User: A proline near the start of the target chain sits beside a short strand, and a nanobody rests against both. The target is a nuclear transport factor 2 family protein from Actinomycetes, possibly just one domain of it.

Target sequence: MPDLPAPAAQAWDAIDRRDWADLRPLLHPYLHWHDRDVALRGRSHVMAHLADHPTPRPPDEVEVRDGQVYRWVRRLLPRPGVRNR

Starting nanobody: QVQLVESGGGSVQAGGSLRLSCAASGSLSSFLATAWFRQAPGKGREGVAVIANKPDYADAVKGRFTISQDNAKNTLYLQMNSLKPEDTAMYYCAASNFWSAGRSAFDFSLYNYWGQGTQVTVSS

Computed backbone of the complex, before any changes:
């Protein structure tokens, strides 16, 4: 599991358990969510997405504001030599 | 914007102890990392002790220094025991609201909040 600090670790744990009541207060209302090619804005939109999709992998980067997760990013791994548009 | 103010520095003989405090104007528990850095004259700023997930220490201070955080008082502490002349430096409190996989919590460029520093001088 990721070596996340407490506010981000608590949010990840709630996501992994799919406990939306525990998750909601840990997320900033204006949350920026990036999961590879998926970009979402807003706590309610992100929570709806999480409820309708398989549990995502842990983030590569997190930013907090006022003790709540404000930015959550999982990047693509580097790809050797693949051309894409 | 959170301000950090260090205190507790001073002069001490080798083998002595000091306790540094860092008072924050806002909630320290809102940060993803808090740390003490130090800078000796003519040298770069180096990480001394950090709290991200758990306390961690630079090799040079392990077993001698203890970092702790009192979230109710919004204060970060550094207890420094068995002080050596090599510990002489300006000590800085720092905090970050960012976390990134694979970056060291001892990397000073991760930190975007800094105090003004407090001088620690250890004489032989």
């Amino acid at each position: 599991m990721p070596d996340l600090p407490a506010p981000a670790a608590q949010a990840w744990d709630a996501i992994d358990r799919r406990d939306w009541a525990d998750l909601r207060p840990l997320l900033h209302p204006y949350l920026h969510w990036h999961d590879r090619d998926v970009a979402l804005r807003g706590r309610s939109h992100v929570m709806a997405h999480l409820a309708d999709h398989p549990t995502p992998r842990p983030p590569d980067e997190v930013e907090v504001r006022d003790g709540q997760v404000y930015r959550w990013v999982r990047r693509l791994l580097p790809r050797p030599g693949v051309r894409n548009r | 914007q959170v301000q950090l103010v260090e205190s507790g520095g001073g002069s001490v003989q080798a083998g002595g102890s000091l306790r540094l405090s860092c008072a924050a104007s806002g909630s320290l528990s809102s940060f993803l990392a808090t740390a003490w850095f130090r800078q000796a004259p003519g040298k770069g700023r180096e990480g001394v002790a950090v709290i991200a997930n758990k306390p961690d220490y630079a090799d040079a201070v392990k077993g001698r220094f203890t970092i702790s955080q009192d979230n109710a008082k919004n204060t970060l502490y550094l207890q420094m025991n068995s002080l050596k002349p090599e510990d002489t430096a300006m000590y800085y409190c720092a905090a970050s609201n960012f976390w990134s996989a694979g970056r060291s919590a001892f990397d000073f460029s991760l930190y975007n909040y800094w105090g003004q520093g407090t001088q620690v001088t250890v004489s032989s």

How does the nanobody sit there?

Expert: Its CDR3 runs along the target's Asp60 to Val64 stretch, forming backbone hydrogen bonds, while Leu32 of CDR1 lies against target Pro5, Pro7 and Val64. Numbering is sequential along each chain, with no antibody scheme. Every structure and outcome here is computed, so effects on binding are plausible estimates rather than measurements.

User: The first candidate is W99F. Binder Trp99 lies against target Asp3 to Pro5 and Asp60 to Val62, with hydrogen bonds to the backbones of Asp3 and Val62. What happens?

Expert: Predicted binding is weaker, and the starting design stays the parent. The candidate has no reliable pose. Phenylalanine is smaller and lacks the indole NH, so it probably bridges the two target segments less well.

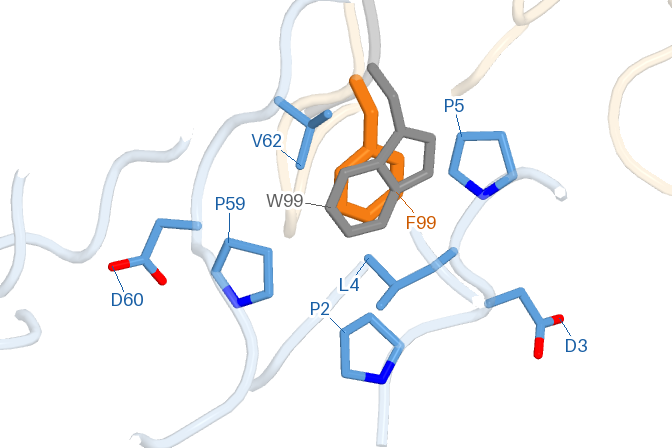
W99F near target Asp3, Leu4, Pro5 and Val62, with the old side chain gray, the new one orange and target residues blue. Throughout, dashed lines are the polar contacts of just the one model drawn; the description keeps to bonds found in a majority of the models.

User: What about N53Y+A101Y? Binder Asn53 only grazes target Asp3 to Pro5, while Ala101 touches target Asp60 and shares a backbone hydrogen bond with it.

Expert: Computed binding goes down sharply, so neither is kept. No dependable pose emerges. Either ring might crowd the interface, but their effects cannot be separated.

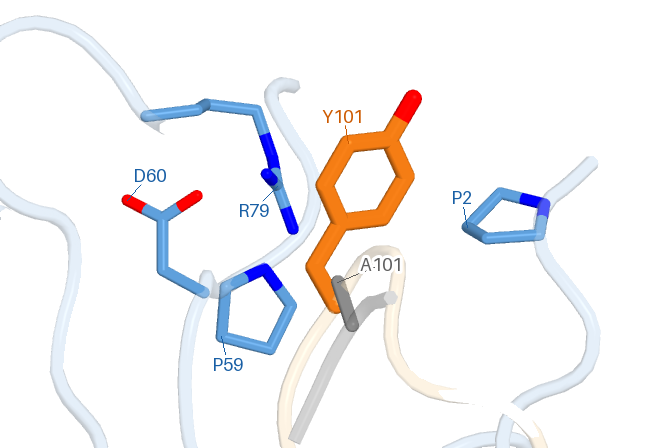
A101Y near target Pro2, Pro59, Asp60 and Arg79.

User: And G102R? Binder Gly102 has no consistent contact with the target.

Expert: This is a predicted gain, and the candidate becomes the parent. Arg102 lies near target Arg75, a like charge, so its own contacts do not explain the result. Elsewhere, binder Asn53 now rests on target Asp3 and binder Asn97 on target Val64. Replacing a flexible glycine may steady the loop.

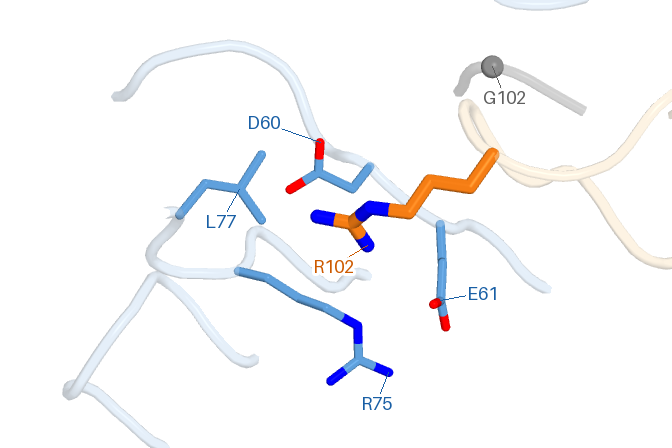
G102R near target Asp60, Glu61, Arg75 and Leu77.

User: How does N97R+A101F fare? Binder Asn97 sits against target Val64 and Ala101 against target Asp60, each with a backbone hydrogen bond.

Expert: The pair is predicted to destabilize the complex severely and is dropped. Its placement on the target is uncertain. Bulky side chains could disturb the close backbone pairing, though neither substitution can be singled out.

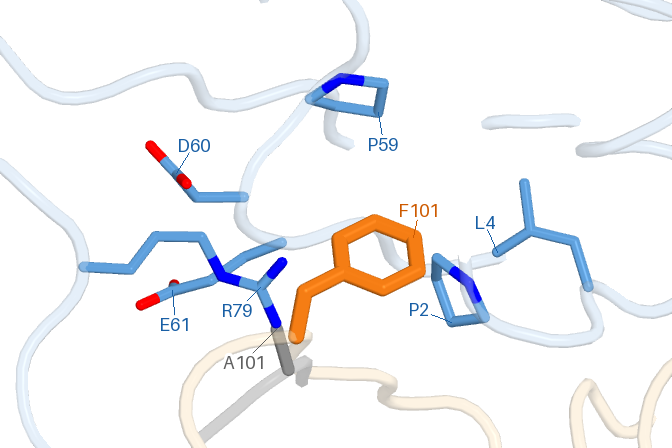
A101F near target Pro59, Asp60, Glu61 and Arg79.

User: Next is N53S. In the parent, binder Asn53 touches target Asp3 and hydrogen-bonds to it.

Expert: Predicted binding is much stronger, and Ser53 joins Arg102 in the parent. Serine keeps both the contact and the hydrogen bond, so no new interaction accounts for the gain. Its shorter side chain may let CDR2 settle more comfortably beside the aspartate.

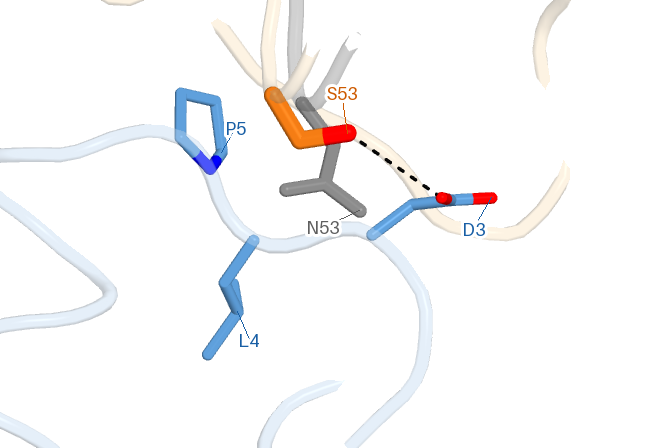
N53S near target Asp3, Leu4 and Pro5.

User: What does S53E+F98A do? Binder Ser53 has that hydrogen bond to target Asp3, and binder Phe98 lies against target Glu63.

Expert: It brings a large predicted loss, and the parent stands. Glu53 puts a negative charge near target Asp3, while Ala98 only brushes target Val62 and Glu63. The nanobody shifts: its Arg103 forms a salt bridge with target Glu61, and target Val62 gains contact with Trp99 but loses Leu32. Repulsion and the missing ring could both contribute.

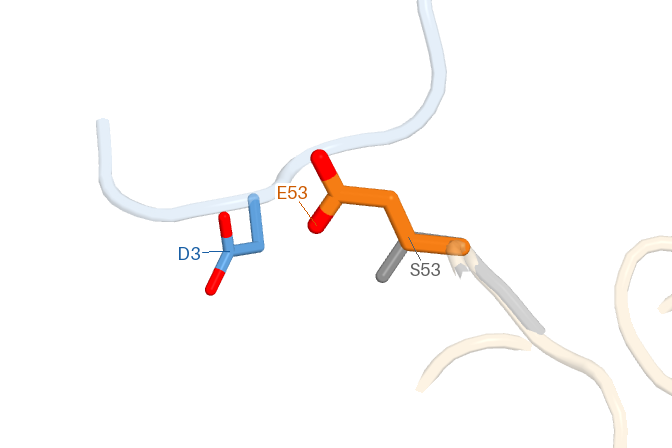
S53E near target Asp3, with the old binder laid onto the new pose.

User: Over in CDR1, what about S30I+F31H? Binder Ser30 skims target Pro7, Val64, Asp66 and Gly67, and Phe31 just reaches Pro7.

Expert: Computed binding goes up, and both substitutions enter the parent. Ile30 settles against target Asp66 and Gly67, while His31 remains marginal at Pro7. The added contact at position 30 is a plausible cause, but the gain belongs to the pair.

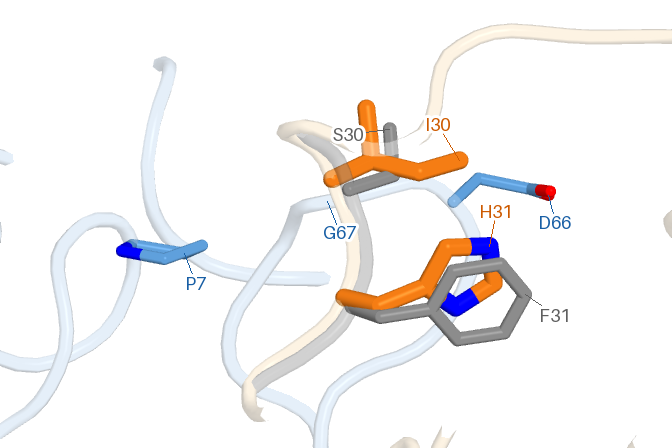
S30I+F31H near target Pro7, Asp66 and Gly67.

User: Then L32P+S100A? Binder Leu32 nestles among target Pro5, Pro7, Val62 and Val64, while Ser100 hardly meets target Asp60 and Glu61.

Expert: Predicted binding is far weaker, so the parent is unchanged. Pro32 reaches only target Pro5 and Val64, and binder Ile30 loses target Asp66. Ala100 does touch target Glu61, with binder Ser53 and Trp99 adding contacts too. Proline may underfill the hydrophobic patch or distort CDR1, although Ala100 could share responsibility.

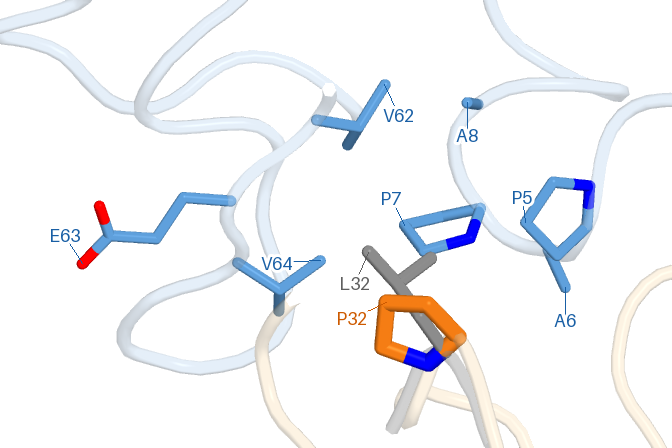
L32P near target Pro5, Pro7, Val62 and Val64.

User: What happens with I30Y, where binder Ile30 rests on target Asp66 and Gly67?

Expert: Computed binding is about the same, and the parent keeps isoleucine. Tyr30 touches the same loop residues, which suggests there is room for a ring but little to gain from it.

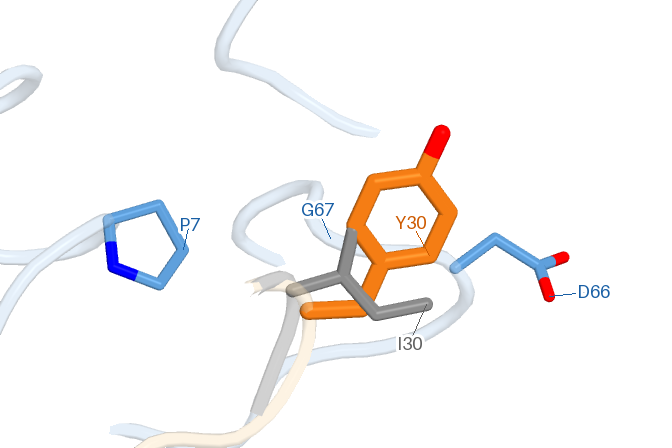
I30Y near target Pro7, Asp66 and Gly67.

User: And L32D? That replaces the binder leucine touching target Pro5, Pro7, Val62 and Val64.

Expert: The substitution is predicted to destabilize the complex greatly, and Leu32 stays. No trustworthy pose is found. Prolines and valines offer a carboxylate little to make up for lost water, so burying one there is probably costly.

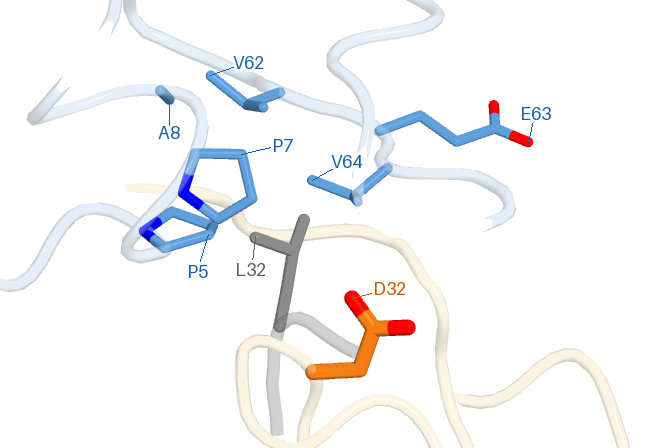
L32D near target Pro5, Pro7, Val62 and Val64.

User: Consider L32Y+F98R. Binder Leu32 covers that same patch, and Phe98 leans on target Glu63.

Expert: Computed binding falls a long way, and the candidate is set aside. Tyr32 has no stable target contact, Arg98 only grazes target Val62, and binder Ile30 leaves the Asp66 and Gly67 loop. Binder Asn97 trades side contact with target Val64 for Glu63, and Trp99 gains contacts. The fit seems disturbed, but this candidate cannot show which substitution is responsible.

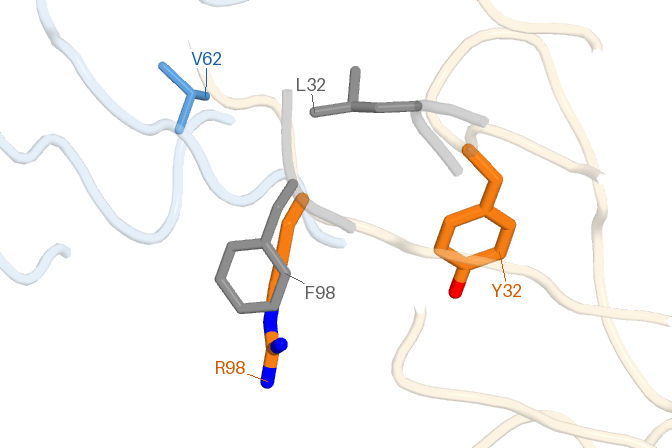
L32Y+F98R near target Val62, with the old binder laid onto the new pose.

User: How about I30Q, again replacing the binder isoleucine against target Asp66 and Gly67?

Expert: There is no real predicted change, so Ile30 remains. Glutamine keeps both contacts despite its polar tip. This spot apparently does not require a hydrophobic side chain.

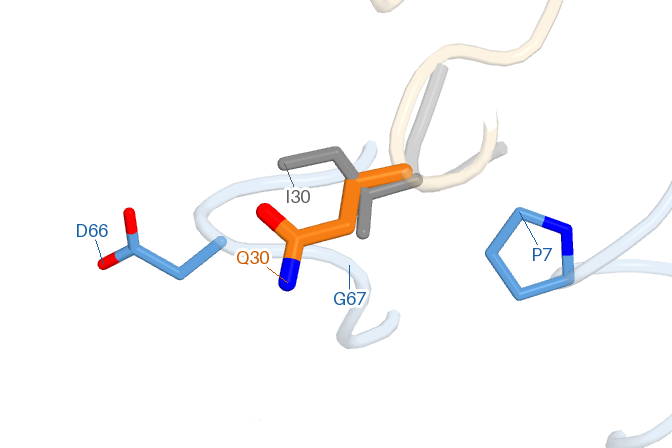
I30Q near target Pro7, Asp66 and Gly67.

User: What does L32Y do by itself, in place of the binder leucine among target Pro5, Pro7, Val62 and Val64?

Expert: Alone it gives a large predicted loss, and it is not adopted. Tyr32 holds on to target Pro5 only. Binder Ser53 loses target Asp3, though Trp99 picks up Val62 and a hydrogen bond to the Asp3 backbone. The ring is probably too large or too flat to fit where leucine does.

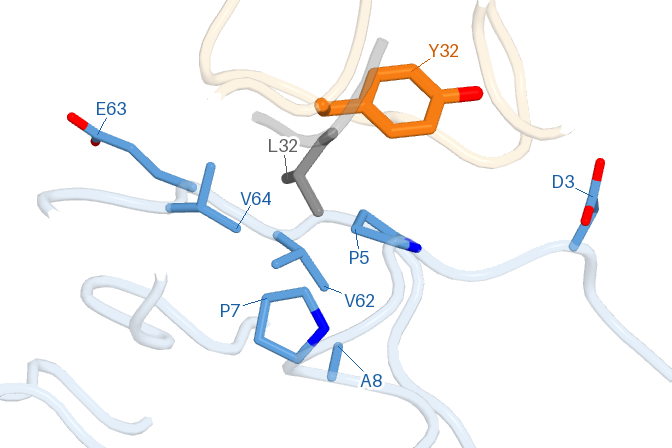
L32Y near target Pro5, Pro7, Val62 and Val64.

User: Now S53N+W99Y. Binder Ser53 touches target Asp3. Trp99 covers target Leu4, Pro5, Asp60 and Glu61, and pairs with the Val62 backbone.

Expert: Predicted binding is much weaker, and the parent keeps both residues. Tyr99 preserves those contacts and also lies against target Val62, while Asn53 merely brushes target Asp3 to Pro5. Restoring asparagine undoes an earlier large predicted gain, which might explain much of the drop. Tyrosine's own effect is unresolved.

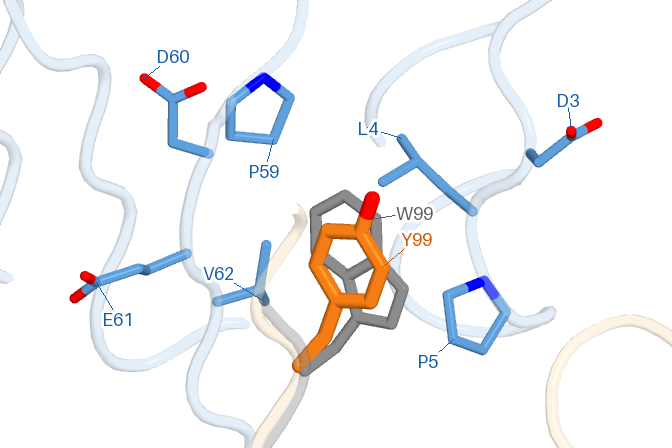
W99Y near target Leu4, Pro5, Asp60, Glu61 and Val62.

User: What about F98R alone, replacing the binder ring that lies on target Glu63?

Expert: Computed binding goes down steeply, so Phe98 stays. Arg98 scarcely touches target Val62 and Glu63, and no salt bridge appears despite the opposite charges. Binder Asn97 and Trp99 gain hydrogen bonds, but Ile30 loses target Asp66 and Gly67, and Leu32 loses Pro7. The ring may both cover the glutamate's aliphatic stem and help position CDR1.

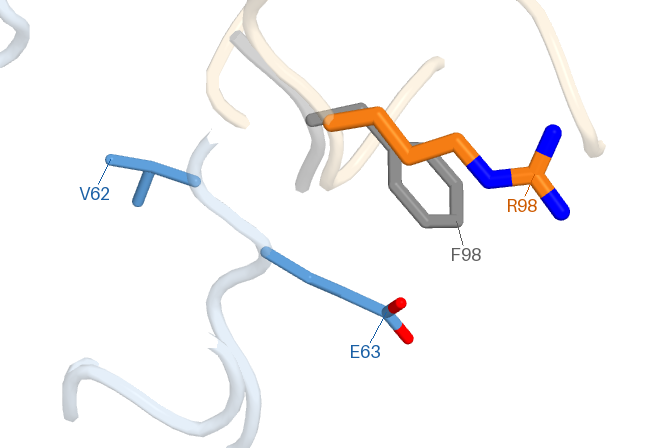
F98R near target Val62 and Glu63.

User: And A52G? Binder Ala52 makes only slight contact with target Pro5.

Expert: Predicted binding holds roughly level, and the parent retains alanine. Gly52 is just as peripheral to target Pro5, so the methyl group seems to contribute little.

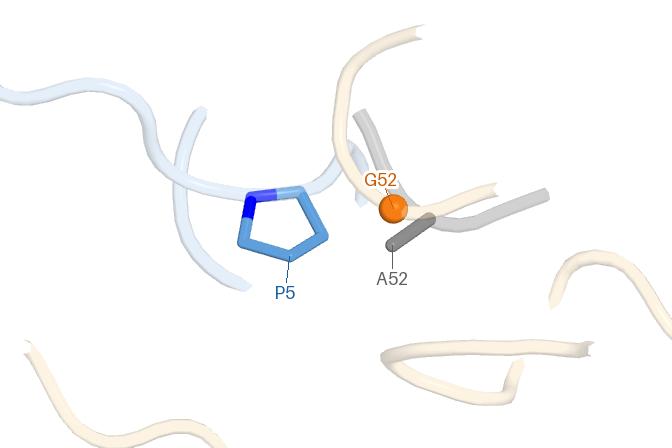
A52G near target Pro5.

User: How does L32V+N97G come out? Binder Leu32 spans target Pro5, Pro7, Val62 and Val64. Asn97 rests on Val64 and hydrogen-bonds with it through the backbone.

Expert: The pair is predicted to destabilize the complex markedly and is discarded. Val32 loses target Pro7 and Val62, while Gly97 keeps the hydrogen bond but no longer rests on Val64. Binder Trp99 gains contacts with target Asp3 and Val62. Both smaller residues probably leave the patch less covered, in unknown shares.

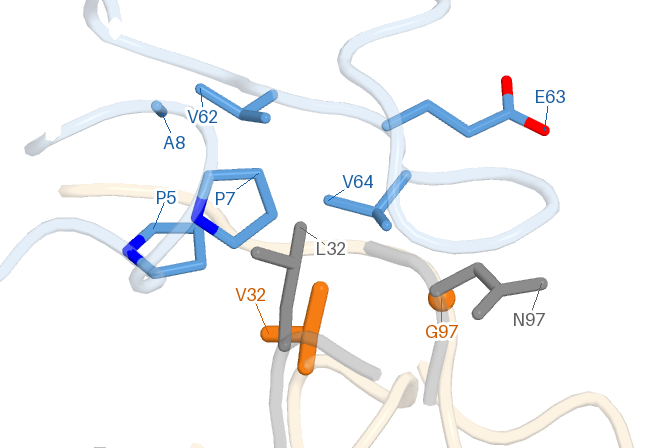
L32V+N97G near target Pro5, Pro7, Val62 and Val64.

User: What about I30L, for the binder isoleucine on target Asp66 and Gly67?

Expert: Computed binding is essentially unchanged, and isoleucine is retained. Leu30 makes the same contacts, as tyrosine and glutamine do, so side-chain shape seems to matter little here.

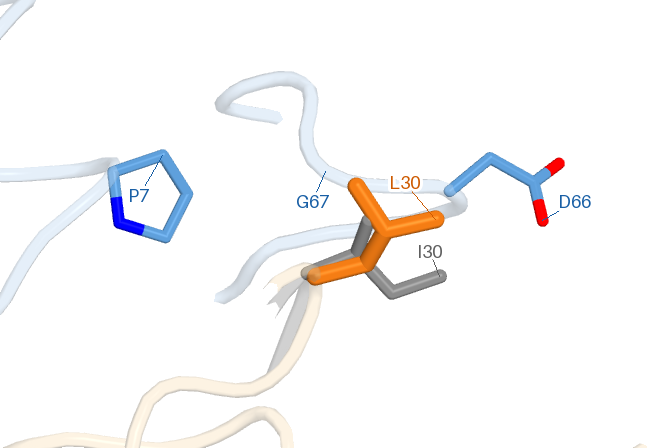
I30L near target Pro7, Asp66 and Gly67.

User: Which design comes out best overall?

Expert: The one carrying S30I+F31H+N53S+G102R. Its predicted binding is much stronger than the starting nanobody's, and its interface is modelled with confidence.

Final nanobody: QVQLVESGGGSVQAGGSLRLSCAASGSLSIHLATAWFRQAPGKGREGVAVIASKPDYADAVKGRFTISQDNAKNTLYLQMNSLKPEDTAMYYCAASNFWSARRSAFDFSLYNYWGQGTQVTVSS

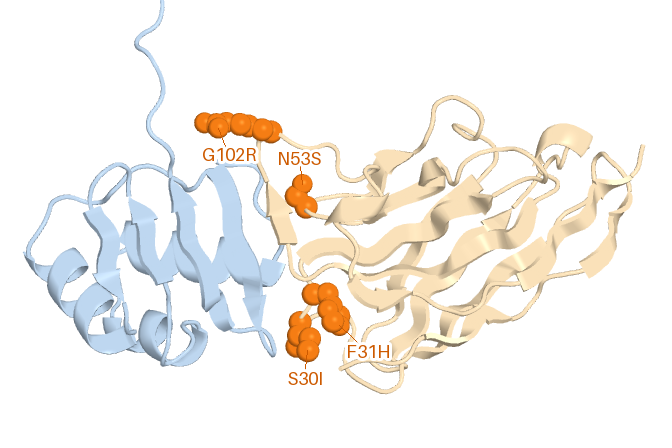
The whole final complex, with the target pale blue, the binder pale orange and side chains that differ from the start as orange spheres.

User: So what does this target want from a binder?

Expert: The predictions favor a CDR3 that pairs with the target backbone, binder Asn97 with Val64, Trp99 with Val62 and Ala101 with Asp60, backed by well-fitted hydrophobic side chains. Leucine at binder position 32 suits the patch of target Pro5, Pro7, Val62 and Val64. Phenylalanine at 98 lies on target Glu63, and tryptophan at 99 bridges target Leu4 and Pro5 to Asp60 and Glu61.

Around that core, they favor a small serine at 53 beside target Asp3, and arginine over glycine at 102, for unclear reasons. Position 30, carried forward with His31, covers target Asp66 and Gly67 about equally well with isoleucine, leucine, glutamine or tyrosine.

They disfavor aspartate or tyrosine at 32, arginine at 98 and phenylalanine at 99. Proline or valine at 32, glutamate or tyrosine at 53, arginine or glycine at 97, alanine at 98 and rings at 101 also look risky, though that evidence comes only from paired substitutions.